A phenylalanine sits among leucines and charged side chains on a largely helical patch of 2'-5' RNA ligase from Eubacteriales. That patch is the target here, and the binder is an antibody Fv. None of these designs has been made or assayed, so every structure and outcome is a prediction.

Target sequence: MYLISLYFDEKIEKTIQQLIDKVAEKSGNKYMIEGRVPPHITISAFETEEESKVINVIDKVMREIKRGTLNWVSIGVFKKQVIFLMPVLNEYLNNLSFLINDSLLSVSDITFNKFYMPMQWVPHTTIGKKLSEEEMIIAFKTLQNNFKMFSGQVTKIGLAKTNPYEEIKVWIL

Starting design: VH: EVKLVESGEGLVKPGGSLKLSCAASGFTFSSSIFSWVRQTPEKRLDWVAYIFAYVNFKYYADTVKGRFTISRDNARNTLYLQMSSLKSEDTAMYYCTRLERTGFSKYLSVWGTGTTVTVSS VL: DIVMTQSQKFMSTSVGDRVSVTCKASQNVRSYLAWYQQKSGQSPKVVIYSASTRYSGVPDRFTGSGSGTDFTLTISNVQSEDLAEYFCHQLLTLEQTFGGGTKLEIK

Folding the sequences together gives this model.
Amino acid sequence: MYLISLYFDEKIEKTIQQLIDKVAEKSGNKYMIEGRVPPHITISAFETEEESKVINVIDKVMREIKRGTLNWVSIGVFKKQVIFLMPVLNEYLNNLSFLINDSLLSVSDITFNKFYMPMQWVPHTTIGKKLSEEEMIIAFKTLQNNFKMFSGQVTKIGLAKTNPYEEIKVWIL
Amino acid sequence: EVKLVESGEGLVKPGGSLKLSCAASGFTFSSSIFSWVRQTPEKRLDWVAYIFAYVNFKYYADTVKGRFTISRDNARNTLYLQMSSLKSEDTAMYYCTRLERTGFSKYLSVWGTGTTVTVSS
Amino acid sequence: DIVMTQSQKFMSTSVGDRVSVTCKASQNVRSYLAWYQQKSGQSPKVVIYSASTRYSGVPDRFTGSGSGTDFTLTISNVQSEDLAEYFCHQLLTLEQTFGGGTKLEIK
């Protein structure tokens, strides 16, 4: 599976990584640390055999995209296993999501993951993943005690492949 | 109610410059996506450029890239097309349009009245 | 670029007839196709989008069909006010392209 993800300025990257590290310390679950994936927001997920065409399409889009500001405002969970920070779906983030997903439509064999498509998408920055029920309680309490709202800039967009994780290309904004 | 009105028509020599304006009314300009489409004397429609809201994304047809600049002034509800290094092939009626994007549905929902650019020696 | 071909430049018909305007794409554009009507001295107006969805206020006699590479705009019970030029338009790719147009004439 391919992912297109947003990455942030150094200050916010460190802020989010510190929360990830503290959740790992308090919960004992090291999944997020062992993965070594930087803090991010995934805006598109898809399957294709045409990786080079994806790169070409995104190259055209990225030439004119500028940095934008996001605001992380809430703690959320998916089922019992994932805890995350939720940014406001502001106009920058919403329009970037539409533009990226729309541009990829020209990749003829593309199959999108519906949970990253416009109107289905819940934007999030994962702090803990593959948590047990007890680990989730600890993770939530850790975030409740340490998270306060913050703002940061989107500074990079990246294309990656999963299972195993492989960074394919990064665009600096 | 919903209107787009172009202005800036002109006759210019090859290599010259011209700036087109498009005044919008009856809808929220700042959140809208706009494009320029031209119609040649042979009645062919050519997409020229479009500009997104909020993400500062602009995209140009290869035939005008490097010569034309699309821009917007949200405070004045006005779209612009700065044209330079004009060629005889740029002779056309220029329309500003609103690009509609609802989900993945796409179409040009609103067209202006058009303004004529003539490039002739 | 994706080339959009309208093979007939002119079509003649009579009031009350059924006419079909065709459009062929050089590559699969899925359903990202719109049809525009342009009457003499006027700007184009959208009549169909997403290949088959009528724009608000467009009469039921206008029908869009097709997907992929072959598209048709059908006008049933043609009226005198349908005298116009009709253009297809693909919006799948970043570079948008139009068909060459088909002028509908009423006998």
């Amino acid at each position: 599976m391919y992912l297109i993800s947003l990455y942030f300025d150094e200050k916010i990257e460190k802020t989010i990584q510190q929360l990830i590290d503290k959740v790992a310390e308090k919960s004992g679950n090291k999944y997020m640390i062992e993965g070594r994936v930087p803090p991010h927001i995934t805006i598109s997920a898809f399957e294709t055999e045409e990786e080079s065409k994806v790169i070409n399409v995104i190259d055209k889009v990225m030439r004119e995209i500028k940095r934008g500001t996001l605001n992380w405002v809430s703690i959320g969970v998916f089922k019992k296993q994932v805890i995350f920070l939720m940014p406001v779906l502001n106009e920058y983030l919403n329009n970037l999501s539409f533009l990226i997903n729309d541009s990829l439509l020209s990749v003829s064999d593309i199959t999108f993951n519906k949970f990253y498509m416009p109107m289905q998408w819940v934007p999030h920055t994962t702090i803990g993943k593959k948590l047990s029920e007890e680990e989730m309680i600890i993770a939530f309490k850790t975030l409740q005690n340490n998270f306060k709202m913050f703002s940061g800039q989107v500074t990079k967009i990246g294309l990656a492949k999963t299972n195993p994780y492989e960074e394919i290309k990064v665009w600096i904004l | 109610e919903v209107k787009l009105v172009e202005s800036g028509e002109g006759l210019v020599k090859p290599g010259g410059s011209l700036k087109l304006s498009c005044a919008a009314s009856g809808f929220t300009f700042s959140s809208s996506i706009f494009s320029w489409v031209r119609q040649t004397p042979e009645k062919r429609l050519d997409w020229v450029a479009y500009i997104f809201a909020y993400v500062n994304f602009k995209y140009y047809a290869d035939t005008v890239k490097g010569r034309f600049t699309i821009s917007r002034d949200n405070a004045r509800n006005t779209l612009y097309l700065q044209m330079s290094s004009l060629k005889s092939e740029d002779t056309a009626m220029y329309y500003c349009t609103r690009l509609e994007r609802t989900g993945f549905s796409k179409y040009l929902s609103v067209w202006g009245t058009g303004t004529t650019v003539t490039v002739s020696s | 670029d994706i080339v959009m071909t309208q093979s007939q430049k002119f079509m003649s018909t009579s009031v009350g007839d059924r006419v079909s305007v065709t459009c062929k794409a050089s590559q699969n554009v899925r359903s990202y196709l719109a049809w525009y009507q342009q009457k003499s001295g006027q700007s184009p107006k959208v009549v169909i989008y997403s290949a088959s969805t009528r724009y608000s206020g467009v009469p039921d006699r206008f029908t869009g069909s097709g997907s992929g590479t072959d598209f048709t705009l059908t006008i049933s019970n043609v009226q005198s006010e349908d005298l116009a030029e009709y253009f297809c338009h693909q919006l799948l790719t970043l570079e948008q392209t139009f068909g060459g147009g088909t002028k509908l004439e009423i006998k």

Numbering runs sequentially along each chain. Binder residues carry a VH or VL label, and unlabeled residues belong to the target. Each step mutates the working design, the best so far, and is compared with it.

## Step 1: VH 53 and 56

VH p.Ala53Thr and VH p.Asn56Trp enlarge two residues in CDR-H2. The alanine grazes Asn95, and the asparagine rests against Lys66. The pair ranks far worse and is dropped. No reliable pose emerges, so crowding of the loop is only a guess.

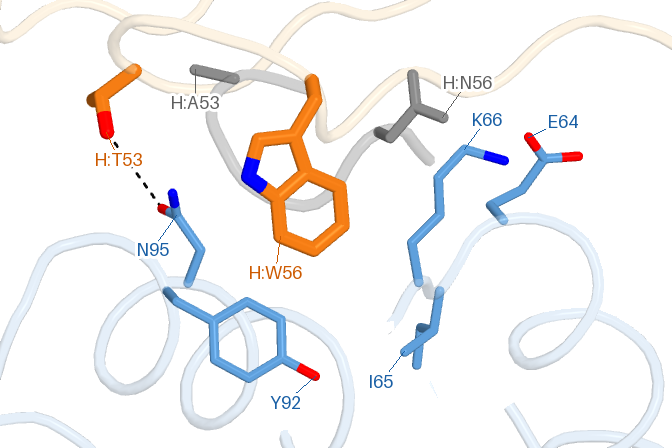
VH p.Asn56Trp and VH p.Ala53Thr near Lys66 and Asn95, with old side chains gray, new ones orange and target residues blue. The close-ups each come from a single predicted structure, whose polar contacts are dashed; a bond that most other predictions lack is treated as absent in the text.

## Step 2: VH 55 and 57

VH p.Val55Phe replaces a valine nestled among Ile65, Tyr92, Asn95 and Leu96, while VH p.Phe57Ser removes a ring lying on Val61, Ile65 and Leu99. The calculation strongly disfavors this variant. Its pose is uncertain, but it may overfill one greasy hollow while emptying the next.

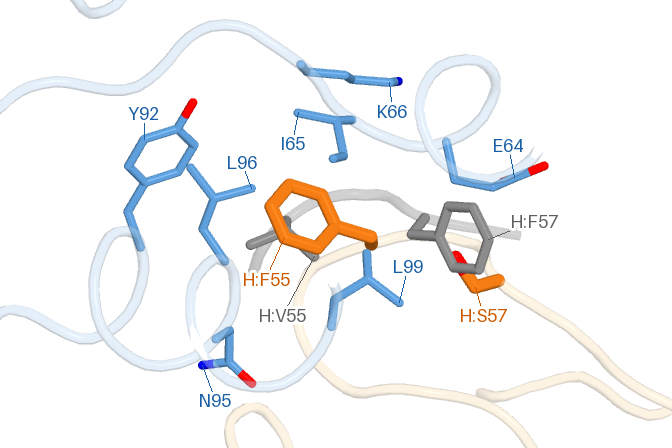
VH p.Val55Phe and VH p.Phe57Ser beside Ile65, Tyr92, Leu96 and Leu99.

## Step 3: VH 52 and 54

The mutations are VH p.Phe52Ile, where the ring contacts Leu99, and VH p.Tyr54Trp, where it contacts Glu91. Predicted binding is much weaker. With no trustworthy placement, the cause stays open. Both new residues are hydrophobic, so shape may matter as much as greasiness.

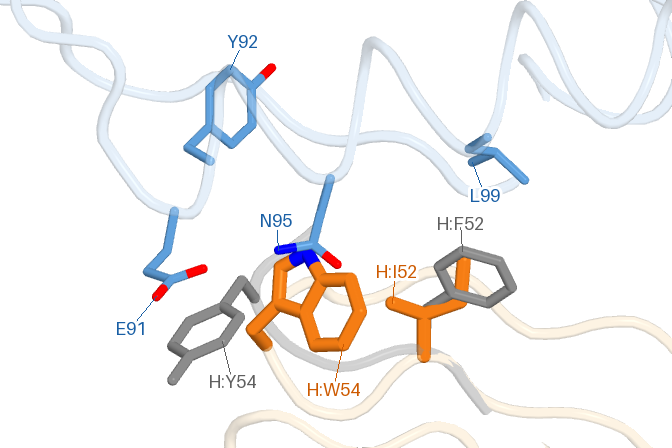
VH p.Tyr54Trp and VH p.Phe52Ile, overlaid on the earlier pose, near Glu91 and Leu99.

## Step 4: VH 59 and 103

VH p.Tyr59Phe strips the hydroxyl from a ring leaning on Lys60. VH p.Gly103Ser adds a side chain where CDR-H3 just brushes Phe98. The result ranks lower and lacks a dependable pose. Either the hydroxyl or glycine's small size and flexibility could be missed.

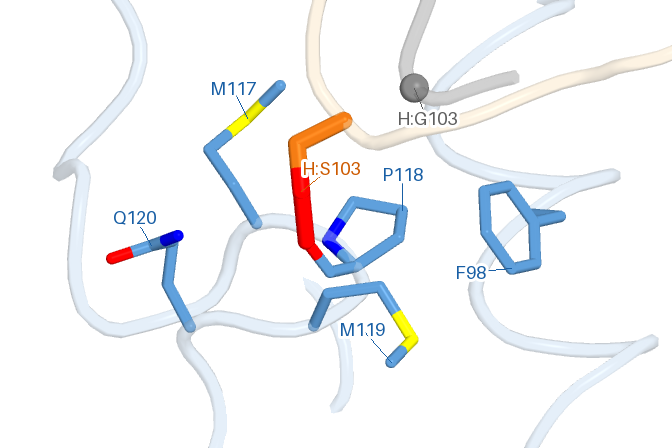
VH p.Gly103Ser near Phe98, Pro118 and Met119.

## Step 5: VH 56 and VL 32

VH p.Asn56Asp puts a negative charge on the residue touching Lys66, and VL p.Tyr32Trp enlarges a ring resting on Leu105. This design ranks worse, so the starting sequence remains the working design. The model cannot place the variant securely, leaving each mutation's part unclear.

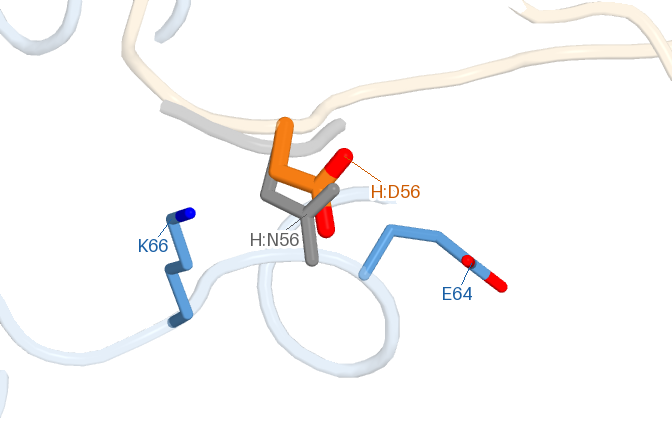
VH p.Asn56Asp beside Glu64 and Lys66.

## Step 6: VH 56 and 104

VH p.Asn56Asp, next to Lys66, returns with VH p.Phe104Met, whose original ring contacts Asn101, Leu105 and Met117. The variant is predicted to bind far more tightly and becomes the working design.

The aspartate forms a salt bridge with Lys66. The methionine keeps the ring's partners and adds Phe98, Asp102 and Pro118, probably because a flexible chain follows an uneven surface more closely. VH Phe52 also reaches Phe98, and VH Arg101 hydrogen-bonds to Asn95. Neither mutation can take sole credit, though the aspartate's presence here casts suspicion on the tryptophan in step 5.

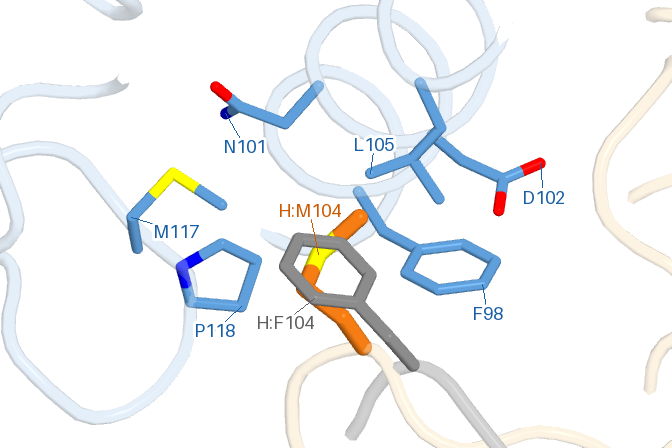
VH p.Phe104Met among Phe98, Asn101, Asp102, Leu105, Met117 and Pro118.

## Step 7: VH 57 and VL 92

VH p.Phe57Tyr adds a hydroxyl to the ring on Val61, Ile65 and Leu99. VL p.Leu92Asn makes a contact with Leu105 and Ser106 polar. The ranking is essentially unchanged, and neither is adopted.

The tyrosine keeps the old contacts and adds Glu64, while the asparagine hydrogen-bonds to the Leu105 backbone. However, VL Leu94 and VL Glu95 let go of Lys60, so gains and losses may cancel.

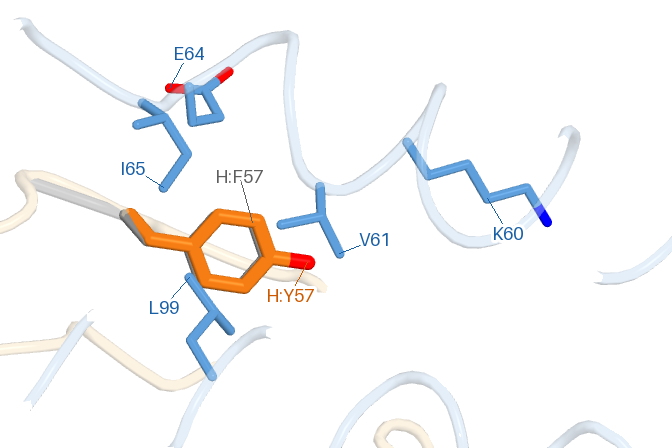
VH p.Phe57Tyr against Val61, Glu64, Ile65 and Leu99.

## Step 8: VH 54 and VL 95

VH p.Tyr54Gln removes the ring beside Glu91, and VL p.Glu95Asp shortens an acid that pairs with Lys60. The design ranks much lower.

Glutamine still touches Glu91, but the aspartate has no steady partner, and VL Leu94 slips off Lys60 and Ser103. The shorter acid probably cannot reach the lysine, and losing the ring may add to the cost.

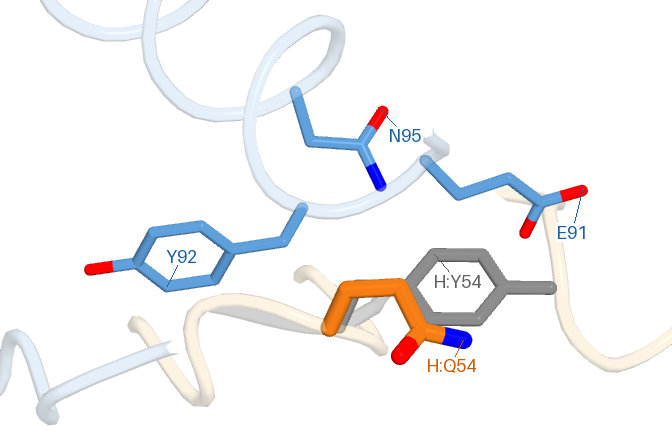
VH p.Tyr54Gln near Glu91, Tyr92 and Asn95.

## Step 9: VH 56 and VL 30

VH p.Asp56Gln neutralizes the partner of Lys66. VL p.Arg30Glu reverses the charge of a residue that hydrogen-bonds to the backbone at Leu105 and Val107. This pair is heavily disfavored by the calculation. No convincing pose results, but glutamine cannot form a salt bridge, and glutamate cannot donate hydrogen bonds to backbone carbonyls as arginine can.

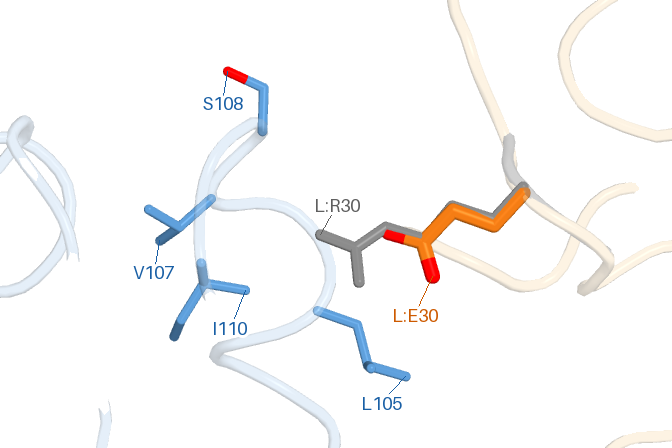
VL p.Arg30Glu, overlaid on the earlier pose, near Leu105 and Val107.

## Step 10: VH 53 and VL 92

VH p.Ala53Pro changes the residue skimming Asn95, and VL p.Leu92Ile reshapes the one on Leu105 and Ser106. The variant ranks higher, and both mutations join the working design.

Proline now sits firmly against Asn95 and may also stiffen CDR-H2 in a useful shape. Isoleucine holds on to Leu105 without gaining a partner. That makes proline the more tempting explanation, but the two are not tested apart.

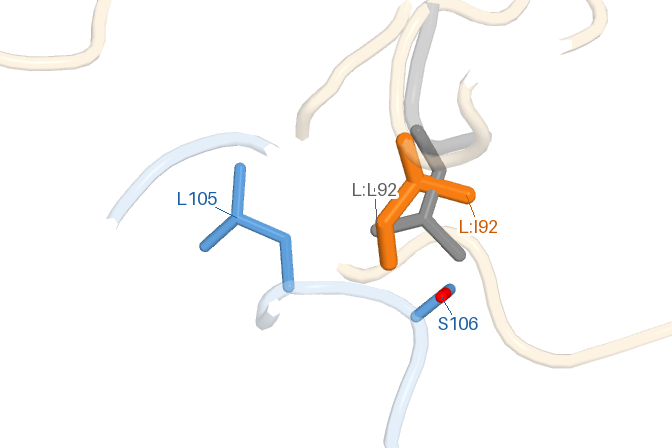
VL p.Leu92Ile beside Leu105 and Ser106.

## Step 11: VH 54 and 107

VH p.Tyr54Phe removes the hydroxyl from the ring at Glu91, while VH p.Tyr107Trp alters a residue with no lasting target contact. The calculation favors this pair, and both carry forward.

Phenylalanine lies against Tyr92 as well as Glu91, perhaps because a less polar ring settles more easily beside the target's own. The tryptophan also stays off the target, so any contribution it makes is presumably indirect.

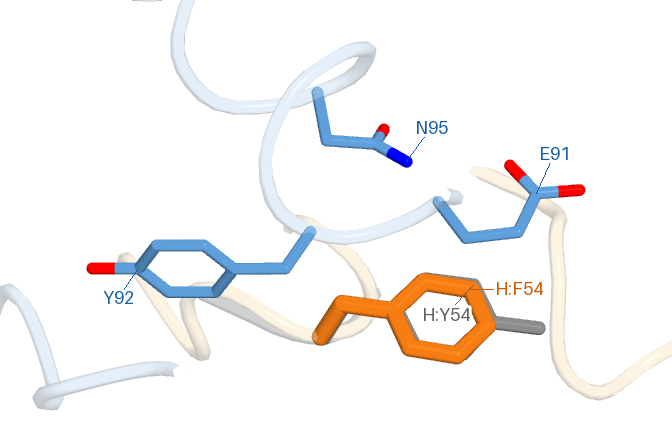
VH p.Tyr54Phe with Glu91, Tyr92 and Asn95.

## Step 12: VH 33 and 57

VH p.Ile33Tyr enlarges a residue touching Phe98. VH p.Phe57Met replaces the ring that spans Val61, Glu64, Ile65 and Leu99. Much weaker binding is predicted.

The tyrosine only grazes Phe98, and the methionine abandons the ring's partners for Asn95 and Leu96. Despite some new contacts elsewhere, VH Phe52 loses Phe98 and VH Val55 loses a backbone hydrogen bond with Lys66. Taken with steps 2 and 7, this suggests that an aromatic ring at VH 57 helps seat the loop.

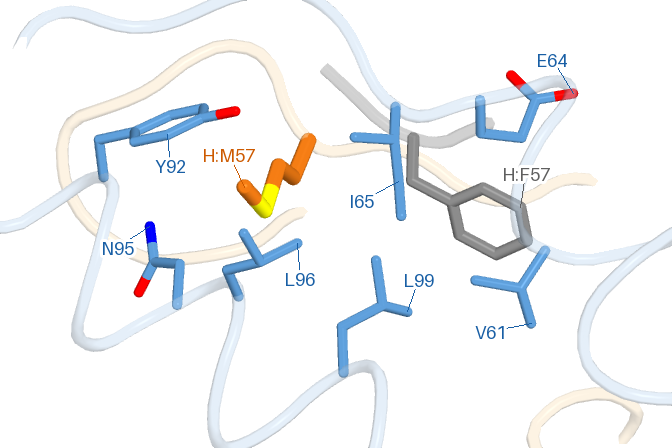
VH p.Phe57Met among Val61, Ile65, Asn95, Leu96 and Leu99.

## Step 13: VH 52 and 56

VH p.Phe52Ser takes away the ring on Phe98 and Leu99, and VH p.Asp56Tyr replaces the acid at Lys66. The combination ranks far worse.

The binder shifts, with the serine merely brushing Asn95 and the tyrosine moving to Glu91 and Tyr92. Both the salt bridge and the backbone hydrogen bond to Lys66 disappear. Removing a hydrophobic anchor and a charged one together probably lets CDR-H2 slide.

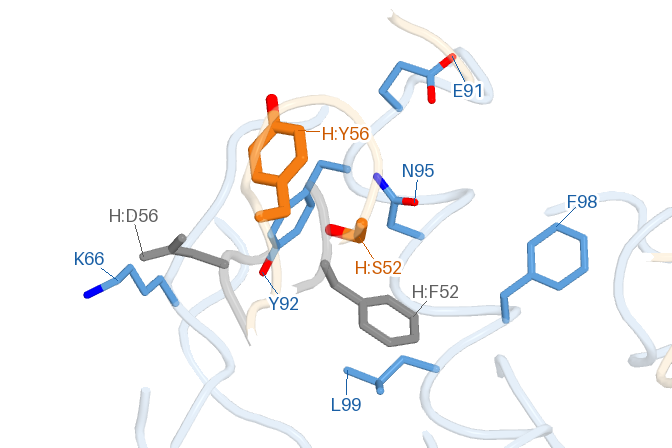
VH p.Asp56Tyr and VH p.Phe52Ser near Lys66, Glu91, Tyr92, Phe98 and Leu99.

## Step 14: VH 52 and VL 95

VH p.Phe52Trp widens the ring on Phe98 and Leu99, and VL p.Glu95Asp again shortens the partner of Lys60. This variant ranks lower.

Tryptophan keeps both contacts and VH Lys106 gains Phe98, but VH Pro53 comes away from Asn95. As in step 8, the aspartate finds no stable partner. The lost salt bridge is a plausible cost, though the larger ring may also nudge the loop.

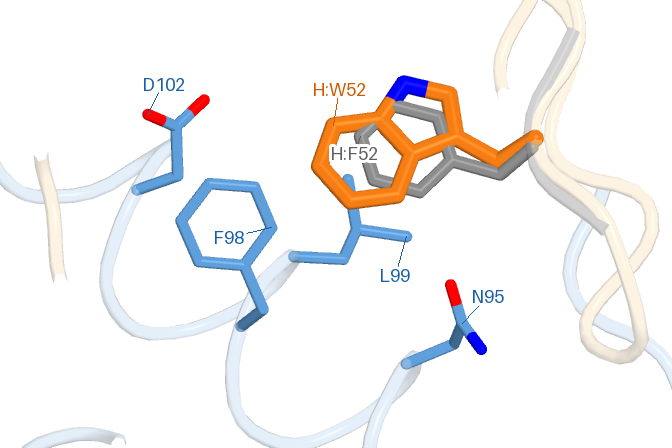
VH p.Phe52Trp beside Asn95, Phe98 and Leu99.

## Step 15: VH 56 and 103

VH p.Asp56Glu lengthens the acid paired with Lys66. VH p.Gly103Val adds bulk where the loop lightly touches Phe98, Pro118 and Met119. The calculation strongly disfavors the result.

Glutamate touches Lys66 without forming the salt bridge, so matching charge alone seems insufficient. Valine presses on Pro118 and Met119, but VH Ile33 and VH Phe52 lose Phe98, and VH Pro53 loses Asn95. The added bulk may prop the interface open.

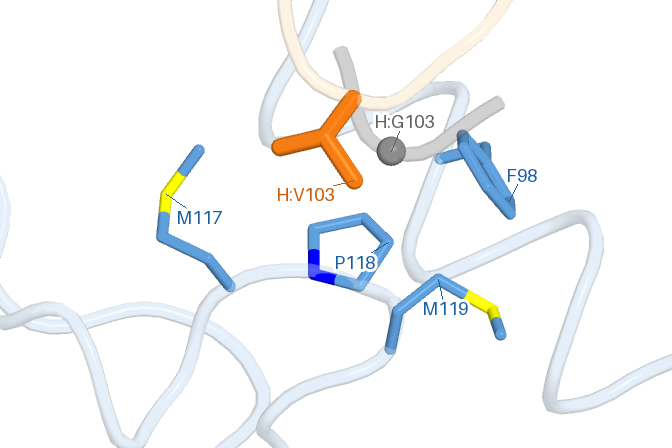
VH p.Gly103Val near Phe98, Pro118 and Met119.

## Step 16: VH 54 and VL 93

VH p.Phe54Leu swaps out the ring on Glu91 and Tyr92, while VL p.Thr93Ala trims a residue grazing Ser106. The design is predicted to bind more weakly.

Both new residues keep the old partners, yet VH Val55 loses Asn95 and the bridge from VL Glu95 to Lys60 breaks. Local contacts do not readily explain these losses.

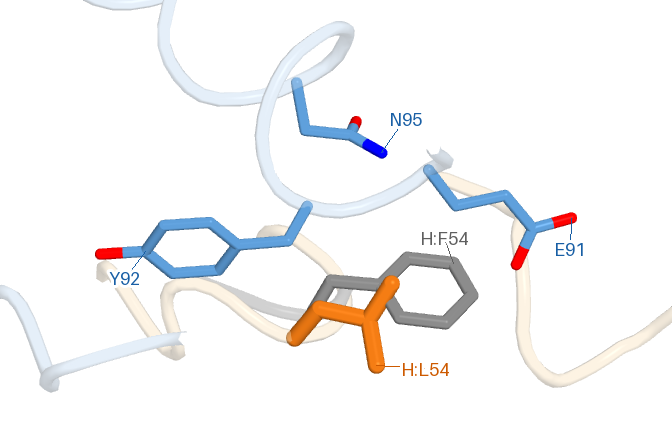
VH p.Phe54Leu with Glu91, Tyr92 and Asn95.

## Step 17: VH 58 and VL 30

VH p.Lys58Gly removes a side chain that just meets Glu64, and VL p.Arg30Met replaces the arginine bonded to the Leu105 backbone. The pair ranks much lower and is set aside. Its pose is unreliable, but glycine may loosen CDR-H2, and methionine, like glutamate in step 9, cannot supply arginine's hydrogen bond.

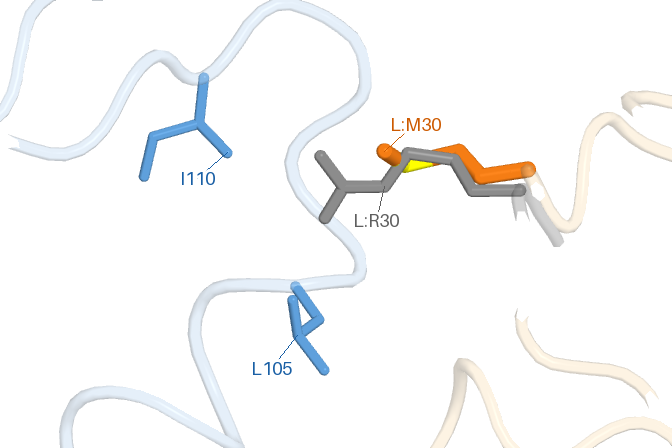
VL p.Arg30Met near Leu105 and Ile110.

## What the target asks of a binder

The best design is the one from step 11, which ranks far above the start and has a confidently modelled interface. It carries VH p.Ala53Pro, VH p.Tyr54Phe, VH p.Asn56Asp, VH p.Phe104Met, VH p.Tyr107Trp and VL p.Leu92Ile.

Final design: VH: EVKLVESGEGLVKPGGSLKLSCAASGFTFSSSIFSWVRQTPEKRLDWVAYIFPFVDFKYYADTVKGRFTISRDNARNTLYLQMSSLKSEDTAMYYCTRLERTGMSKWLSVWGTGTTVTVSS VL: DIVMTQSQKFMSTSVGDRVSVTCKASQNVRSYLAWYQQKSGQSPKVVIYSASTRYSGVPDRFTGSGSGTDFTLTISNVQSEDLAEYFCHQLITLEQTFGGGTKLEIK

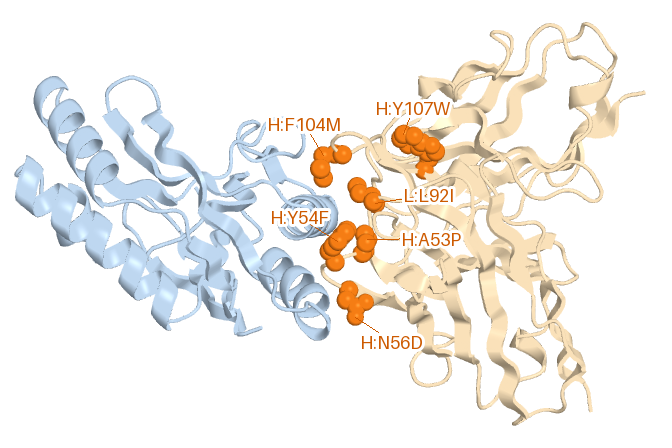
The whole final complex, with the target pale blue, the binder pale orange and side chains that differ from the start shown as orange spheres.

Because mutations come in pairs, preferences at single positions are inferences. The predictions favor a closely fitted, mostly hydrophobic CDR-H2. That means phenylalanine at VH 52 on Phe98 and Leu99, proline at VH 53 on Asn95, and phenylalanine at VH 54 on Tyr92. They also favor valine at VH 55 by Ile65 and Leu96, and phenylalanine or tyrosine at VH 57 over Val61 and Leu99. Nearby, VH Ile33 touches Phe98, and flexible VH Met104 spreads across Leu105, Met117 and Pro118, with VL Tyr32 and VL Ile92 also covering Leu105.

Around this core, the predictions favor charges with the appropriate reach: aspartate at VH 56 for Lys66, glutamate at VL 95 for Lys60, and arginine at VL 30 for the Leu105 backbone. VH Lys106, never varied, pairs with Asp102.

They disfavor designs that lose the ring at VH 52, 54 or 57, add bulk at VH 55, 56 or 103, or change the length of either acid, even when its charge is preserved.